Engineer: The target is a GIY-YIG domain-containing protein from Comamonadaceae.

Target sequence: MRQATSLLFKSFHEFVSADEISSLPKKIRGLYALYRKDKNDYMNLMYVGMTDTGAKGRLFSHSKGSKVDQWTHCSVYEVWDNITQEQIAELEALFRHTLRKDATASSLNVQRGSAIFRNLRQETAKRLNGAA

Starting minibinder: DEDEDEDEDESESFFELTREILLHILAKARNSFSLFQNALDYLSEDKGFSDDQIDRMLTAYEESRQ

The predicted pose of the binder on its target:
């Protein structure tokens, strides 16, 4: 570790390719971030999540869902034991609000959720037609 | 009337963790400044970070970009 990161993180692994998440430690309690690297080599932050027991399993779940996918790199941050789950949840909420207001992240989320949005429109149309 | 400084120290501990995680996650992200501003607004409005804490966060961000 060349950074002085041990004071605030127990460990961290940044910008790990989605193809290499199997190399991550299995039990990382803390936060993870998903990025899409675009054609200009910019990292577009797409999602920040948290886990109590293992970020690696959460990352595998994200990679299996829509593998067409949408994220290319991840970062994981293991917190020290004195950091409570409530504090981790507060950090997740921070990023959730941060990303909801970002035009780039919002656009990517809409594209990613197009099947979900299509299903919601179909259900709404059924109800408005009043029959079924 | 005797206030405990430990509440401020715990707030400072969470401030430092928040600063560090924001810088690590956002520093290389596209639109990092816009994302950082959104985060500061939330911290000020919803988590009660003081104006001094917000200014110190902004200073840390500016230093990280140099």
């Amino acid at each position: 570790m060349r950074q002085a990161t041990s004071l605030l993180f127990k460990s961290f692994h940044e910008f790990v390719s989605a193809d290499e998440i199997s190399s991550l430690p299995k039990k990382i309690r803390g936060l993870y971030a998903l990025y899409r690297k675009d054609k200009n080599d910019y990292m577009n932050l797409m999602y920040v999540g948290m886990t109590d027991t293992g970020a690696k399993g959460r990352l595998f779940s994200h990679s299996k869902g829509s593998k067409v996918d949408q994220w290319t790199h991840c970062s994981v941050y293991e917190v020290w034991d004195n950091i409570t789950q409530e504090q981790i949840a507060e950090l997740e909420a921070l990023f959730r609000h941060t990303l909801r207001k970002d035009a780039t992240a919002s656009s990517l989320n809409v594209q990613r959720g197009s099947a979900i949005f299509r299903n919601l429109r179909q259900e709404t149309a059924k109800r408005l037609n009043g029959a079924a | 009337d005797e206030d405990e400084d430990e509440d401020e120290d715990e707030s400072e501990s969470f401030f430092e963790l928040t600063r560090e995680i924001l810088l690590h996650i956002l520093a290389k992200a596209r639109n990092s400044f816009s994302l950082f501003q959104n985060a500061l607004d939330y911290l000020s409005e919803d988590k009660g970070f003081s104006d001094d804490q917000i200014d110190r966060m902004l200073t840390a961000y500016e230093e990280s970009r140099q």

All structures and binding outcomes here are computational estimates, not measurements.

What does Asn31Arg do in the binder's loop?

Analyst: Predicted binding is greatly reduced. Binder Asn31 hydrogen-bonds to target Thr104, whereas the arginine variant cannot be placed reliably on the target, leaving the cause uncertain. The starting design remains the current lead.

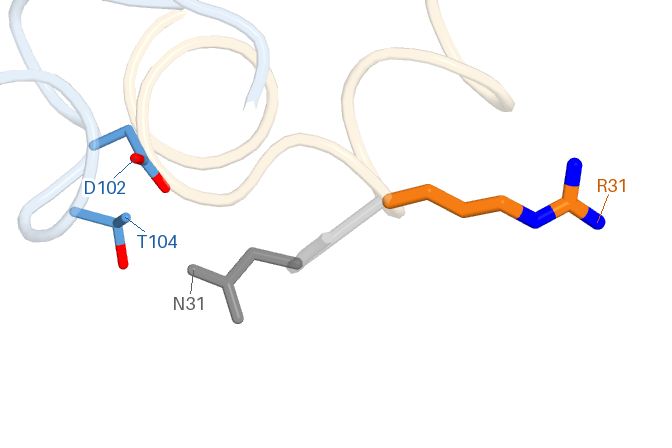
Asn31Arg overlaid on the earlier pose, with the old side chain gray, the new one orange, and target Asp102 and Thr104 blue. Dashes in these pictures mark polar contacts in a single prediction; the text counts only contacts that most of the models share.

Engineer: What about Lys28Arg, in the same loop?

Analyst: Predicted affinity increases, and this variant becomes the current lead. Both side chains rest against target Phe15, but arginine's flat guanidinium group may suit the aromatic ring better. Elsewhere, binder Leu17 and Glu20 gain contact with target Leu7, binder Ile21 trades target Leu91 for Leu8, and binder Asn31 loses its hydrogen bond.

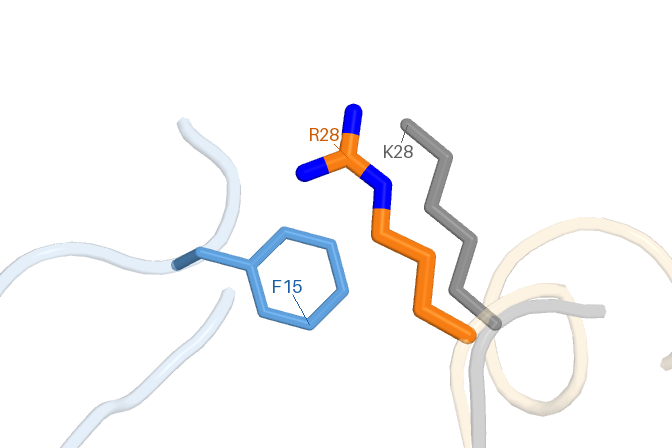
Lys28Arg beside target Phe15, with the old binder overlaid on the new pose.

Engineer: And Arg28Leu at that position?

Analyst: It is expected to reduce affinity sharply, so arginine stays. Binder Arg28 lies against target Phe15, while leucine yields no dependable binding arrangement. Hydrophobicity alone seems insufficient here; the reach or positive charge shared by lysine and arginine may matter.

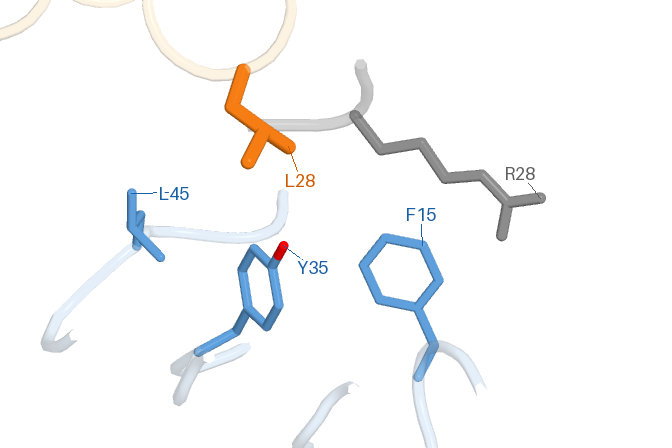
Arg28Leu overlaid on the earlier pose, near target Phe15, Tyr35 and Leu45.

Engineer: How does Ile25Glu + Leu26Lys + Gln37Met fare, across the first two helices?

Analyst: Predicted binding is far weaker than for the current lead, and the new contacts are uncertain. Binder Ile25 occupies a pocket formed by target Ala33, Leu45, Val48, Tyr77 and Phe95, while binder Leu26 and Gln37 only graze the target. Burying glutamate in that hydrophobic pocket is probably costly, though the edits cannot be separated.

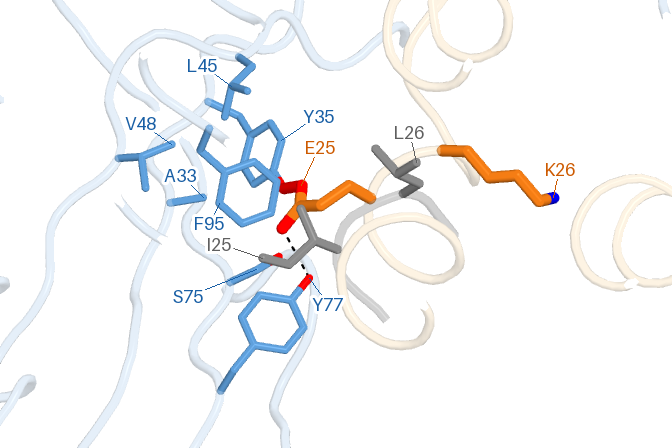
Ile25Glu + Leu26Lys among target Ala33, Tyr35, Leu45, Val48, Tyr77 and Phe95.

Engineer: What happens with Leu22Thr in the first helix?

Analyst: Predicted affinity decreases steeply. Binder Leu22 nestles against target Leu94 and Phe95, and the variant has no reliable placement. Threonine is shorter, more polar and less favorable in a helix, so it plausibly covers this oily patch poorly.

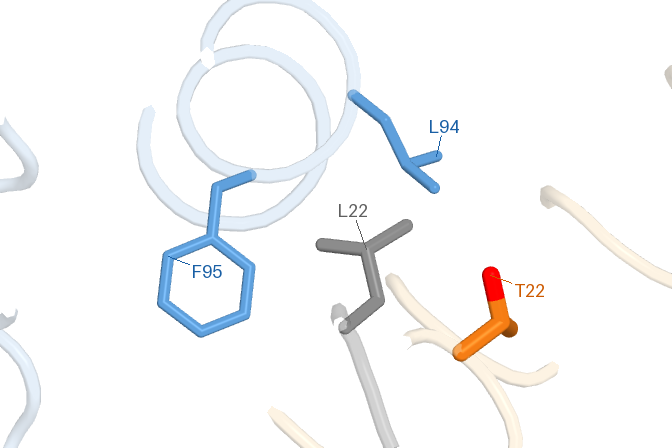
Leu22Thr beside target Leu94 and Phe95.

Engineer: What about Glu16Ser + Leu17Met + Asp51Pro?

Analyst: Predicted binding is greatly reduced, with no convincing complex. In the current lead's first helix, Glu16 touches target Leu7, and Leu17 meets target Leu7, Leu8 and Ile83. Binder Asp51 has no lasting target contact, but proline could disturb the third helix. Either altered packing or altered folding could be responsible.

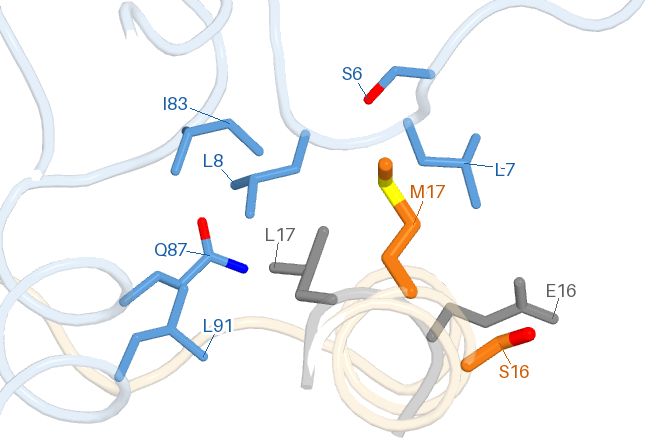
Leu17Met + Glu16Ser overlaid on the earlier pose, near target Leu7, Leu8 and Ile83.

Engineer: And Glu16Ser + Ile21Val + Asp51Ala?

Analyst: This combination is expected to reduce affinity substantially. Binder Ile21 fits among target Leu8, Phe9, Leu31 and Phe95, where the smaller valine might leave a gap. Serine might also lose the contact with target Leu7. With the variant's placement unresolved, neither idea can be confirmed.

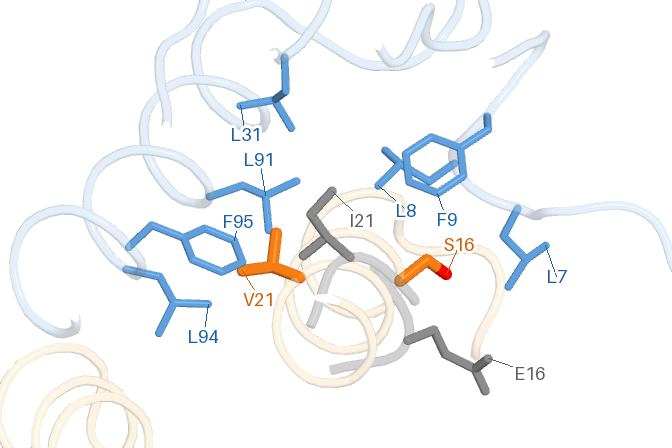
Ile21Val + Glu16Ser overlaid on the earlier pose, near target Leu7, Leu8, Phe9, Leu31 and Phe95.

Engineer: How does Asn31Arg behave now that the binder carries Arg28?

Analyst: Predicted binding is again greatly reduced, without a trustworthy pose. Binder Asn31 has no steady partner in the current lead, so losing a hydrogen bond cannot explain both results. Arginine's bulk or charge may simply be ill suited to this loop position.

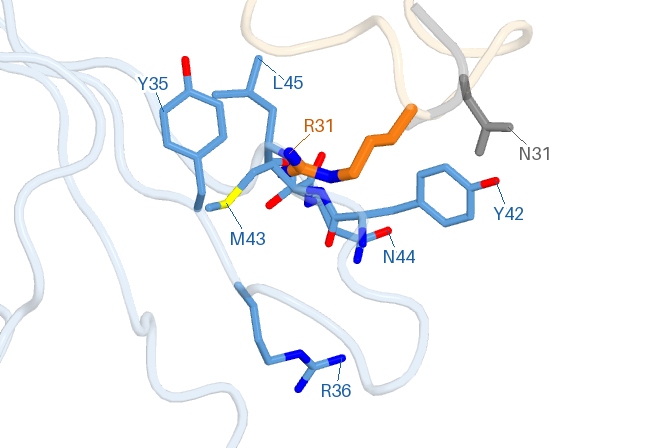
Asn31Arg overlaid on the earlier pose, near target Tyr35, Arg36, Tyr42, Met43 and Asn44.

Engineer: What does Ile54Leu do in the third helix?

Analyst: Predicted binding is essentially unchanged, and the edit is not carried forward. Neither side chain consistently reaches the target, although binder Ile21 regains contact with target Leu91. A conservative swap appears tolerated here.

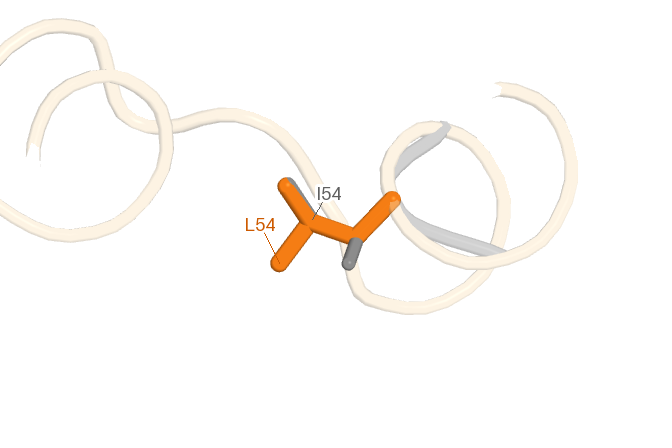
Ile54Leu with the old binder overlaid on the new pose and no target residue near enough to draw.

Engineer: What about Ala29Ile in the loop?

Analyst: There is a large decrease in predicted affinity. Binder Ala29 just brushes target Met43 and Leu45, and the variant cannot be positioned with confidence. A bulky, branched side chain may crowd this spot or reshape the loop.

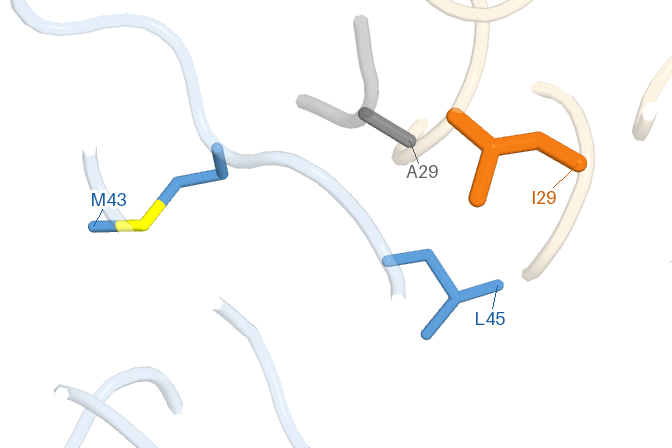
Ala29Ile overlaid on the earlier pose, beside target Met43 and Leu45.

Engineer: How does Ile25Tyr fare?

Analyst: Predicted binding is strongly reduced. Tyrosine still meets target Ala33, Val48, Tyr77 and Phe95, but loses the contact with target Leu45 and the backbone hydrogen bond to target Tyr35. New hydrogen bonds from binder Asn31 and Ser34 to target Asp102 do not compensate. Taken with the glutamate variant, this suggests the pocket prefers a compact, nonpolar side chain.

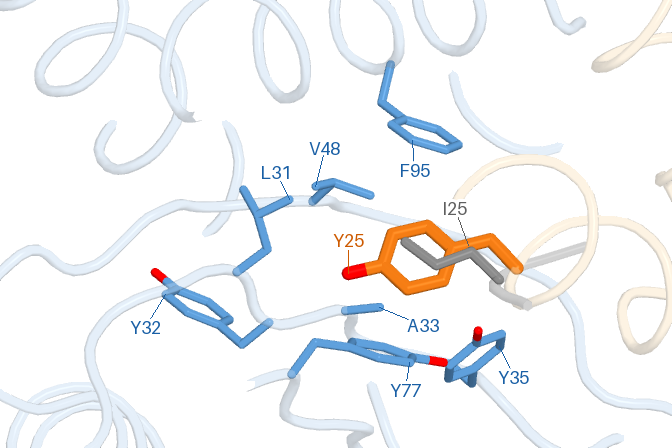
Ile25Tyr among target Ala33, Tyr35, Val48, Tyr77 and Phe95.

Engineer: And Arg30Val in the loop?

Analyst: Predicted affinity falls sharply, and no reliable complex emerges. Binder Arg30 forms a salt bridge with target Asp38, lies against target Tyr42 and Asn44, and hydrogen-bonds backbone to backbone with target Met43. Valine offers neither the charge nor the reach, which probably undermines this anchor.

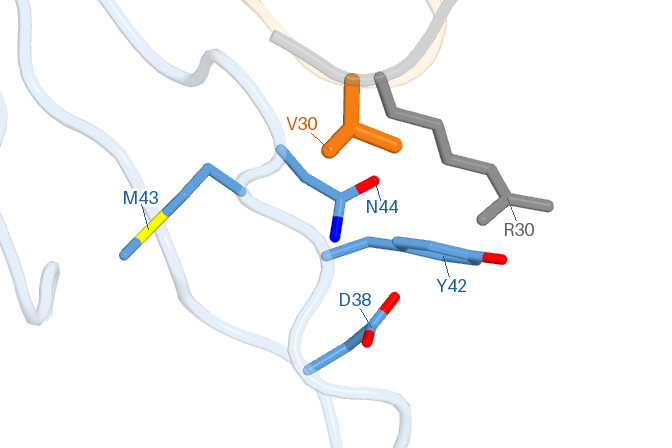
Arg30Val beside target Asp38, Tyr42, Met43 and Asn44.

Engineer: What happens with Leu35Asn in the second helix?

Analyst: It is expected to reduce affinity greatly. Binder Leu35 sits against target Leu45, Thr98 and Asp102, while asparagine's contacts cannot be assigned with confidence. A polar amide is likely a poor substitute for leucine's hydrocarbon surface here.

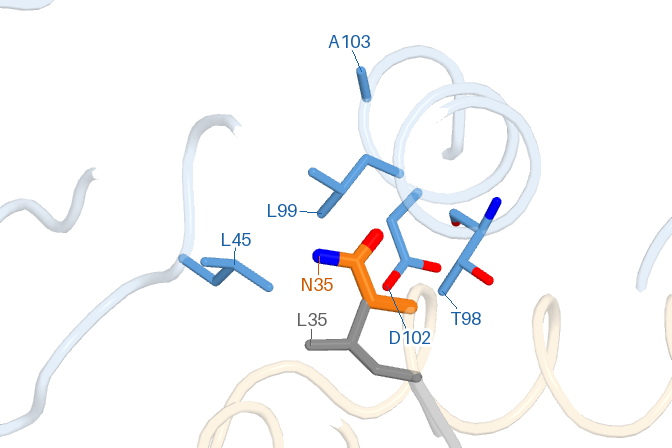
Leu35Asn overlaid on the earlier pose, near target Leu45, Thr98 and Asp102.

Engineer: And Leu40Gly, further along that helix?

Analyst: Predicted binding is reduced. Neither residue holds a target contact, but binder Leu35 loses target Leu45 while binder Leu26 settles against target Phe95. The effect is probably indirect, since glycine can loosen a helix and the binder's internal packing.

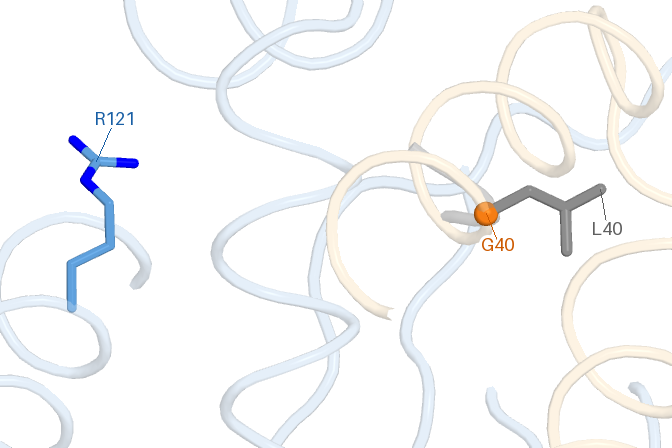
Leu40Gly with target Arg121.

Engineer: What about Glu20Lys + Ile21Val + Ile54Lys?

Analyst: Predicted affinity decreases substantially. Binder Glu20 hydrogen-bonds to target Ser6 and the backbone of target Leu7 and Leu8, whereas lysine merely rests on Leu8. Binder Val21 keeps target Phe9 and Phe95 and gains Leu91, but loses Leu8 and Leu31. Binder Lys54 stays off the interface. A looser hold on the target's N-terminal loop is plausible, though no single edit can be blamed.

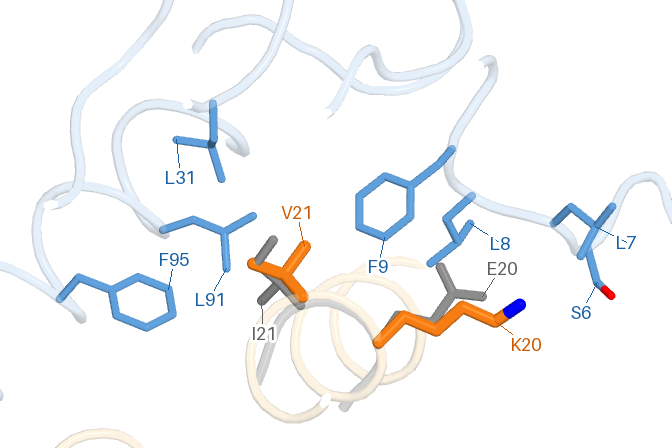
Ile21Val + Glu20Lys near target Ser6, Leu7, Leu8, Phe9 and Leu31.

Engineer: How does Leu26Phe fare in the first helix?

Analyst: Predicted binding is greatly reduced. Binder Leu26 only skims target Leu45 and Phe95, while phenylalanine presses against both. The added contact does not explain the loss, though the larger ring might strain nearby packing.

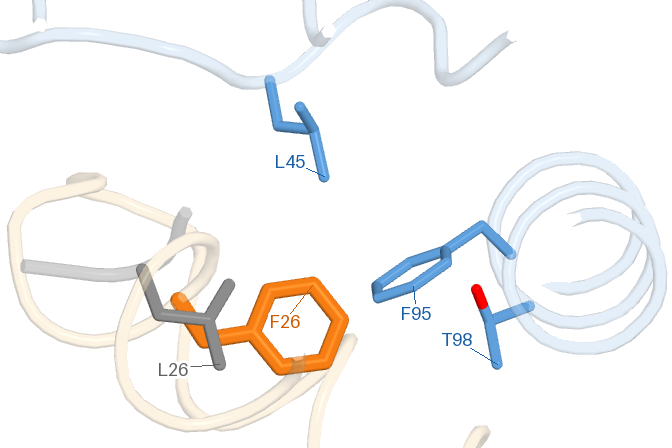
Leu26Phe beside target Leu45, Phe95 and Thr98.

Engineer: What about Leu17Arg + Thr18Ser + Glu62Ile?

Analyst: Predicted binding is improved, and these edits join Arg28 in the current lead. Binder Arg17 keeps target Leu8 but exchanges Leu7 and Ile83 for Gln87 and Leu91. Binder Ser18, like threonine, lightly touches target Leu91 and Leu94, and binder Ile62 now grazes target Arg127. Binder Glu20 also shifts from target Leu7 toward Phe9. Arginine's hydrocarbon stem and polar tip may suit its mixed surroundings, but the gain belongs to the combination.

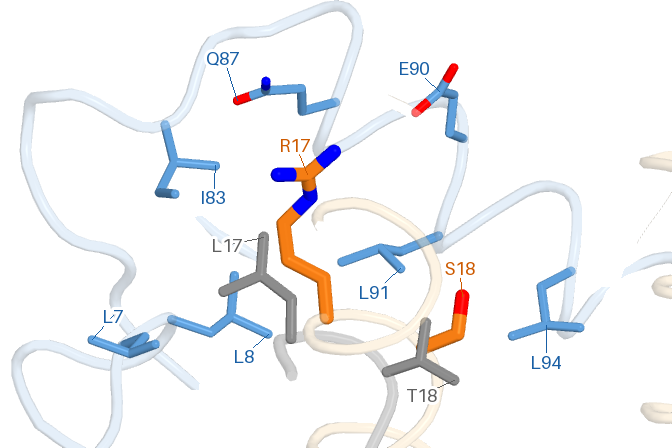
Leu17Arg + Thr18Ser near target Leu7, Leu8, Ile83, Gln87, Leu91 and Leu94.

Engineer: What does Ser18Val + His24Arg + Gln37Met do?

Analyst: Predicted affinity decreases relative to the current lead. Binder Val18 meets target Leu94, and binder Met37 reaches target Phe117, Leu120 and Arg121. Binder Arg24 retains histidine's aromatic neighbors and replaces its hydrogen bond to target Glu14 with a salt bridge. However, binder Phe14 loses target Leu91, and binder Asn38 loses its hydrogen bond to the backbone of target Thr98. The local gains may come at the expense of overall fit.

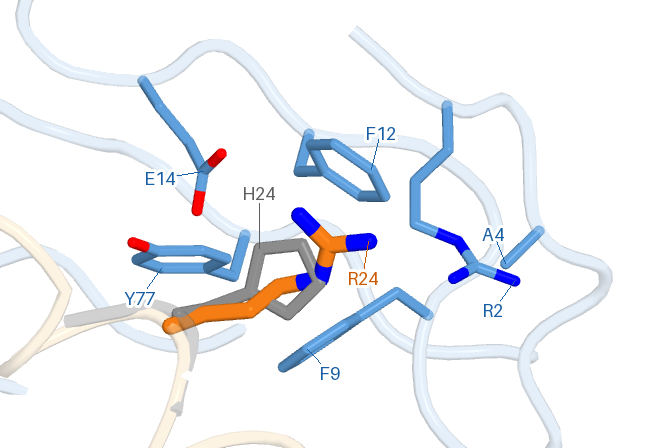
His24Arg among target Phe9, Phe12, Glu14 and Tyr77.

Engineer: And Glu20Phe + Glu45Leu + Asp55Tyr?

Analyst: These edits are expected to reduce affinity sharply, leaving the binding arrangement unresolved. Binder Glu20 hydrogen-bonds to target Ser6, binder Asp55 forms a salt bridge with target Arg127, and binder Glu45 has no stable target partner. Removing these carboxylates probably sacrifices useful polar interactions, though their separate roles are unknown.

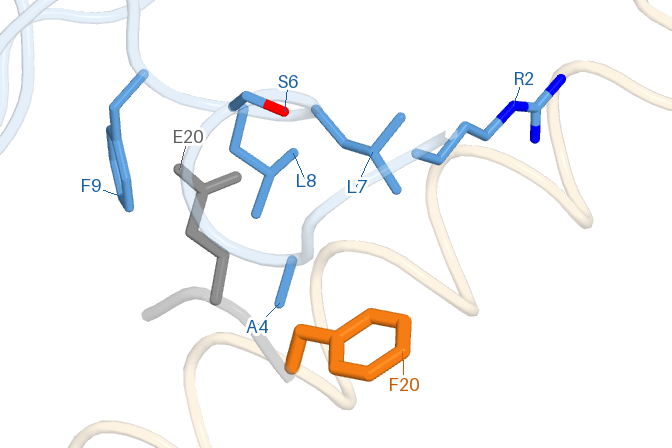
Glu20Phe near target Ser6, Leu7, Leu8 and Phe9.

Engineer: Which design is best overall?

Analyst: The one carrying Leu17Arg + Thr18Ser + Lys28Arg + Glu62Ile. Its predicted binding is improved over the start, and its interface is modelled with confidence.

Final sequence: DEDEDEDEDESESFFERSREILLHILARARNSFSLFQNALDYLSEDKGFSDDQIDRMLTAYIESRQ

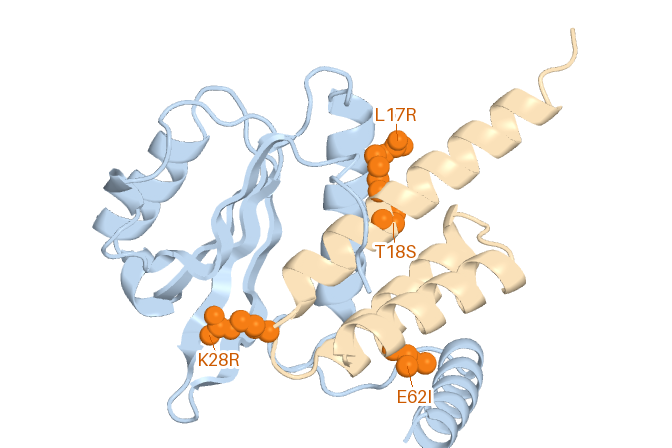
The final complex, with the target pale blue, the binder pale orange and side chains that differ from the start as orange spheres.

Engineer: What does this target want from a binder?

Analyst: The predictions favor a closely fitted hydrophobic center. Binder Ile21, Leu22 and Ile25 cover the surface around target Phe9, Tyr77, Leu94 and Phe95, while binder Leu35 covers target Leu45 and Thr98. Binder Phe14, Tyr42 and Leu43 extend the packing along the target's helix, though no edit tests them.

Around that center, the predictions favor specific polar partners: binder Arg30 with target Asp38, binder Glu20 with target Ser6, binder His24 with target Glu14, and binder Asp55 with target Arg127. Of these, only Arg30 is edited alone. Arginine is also preferred at binder position 28, against target Phe15, and fits at position 17 alongside Ser18 and Ile62.

They disfavor polar replacements at binder positions 22 and 35, added bulk at 25, 26 and 29, leucine at 28, valine at 30, arginine at 31 and glycine at 40. Extra contacts alone do not ensure higher predicted affinity, so the favored approach is to keep the aliphatic center snug and preserve the polar anchors around it.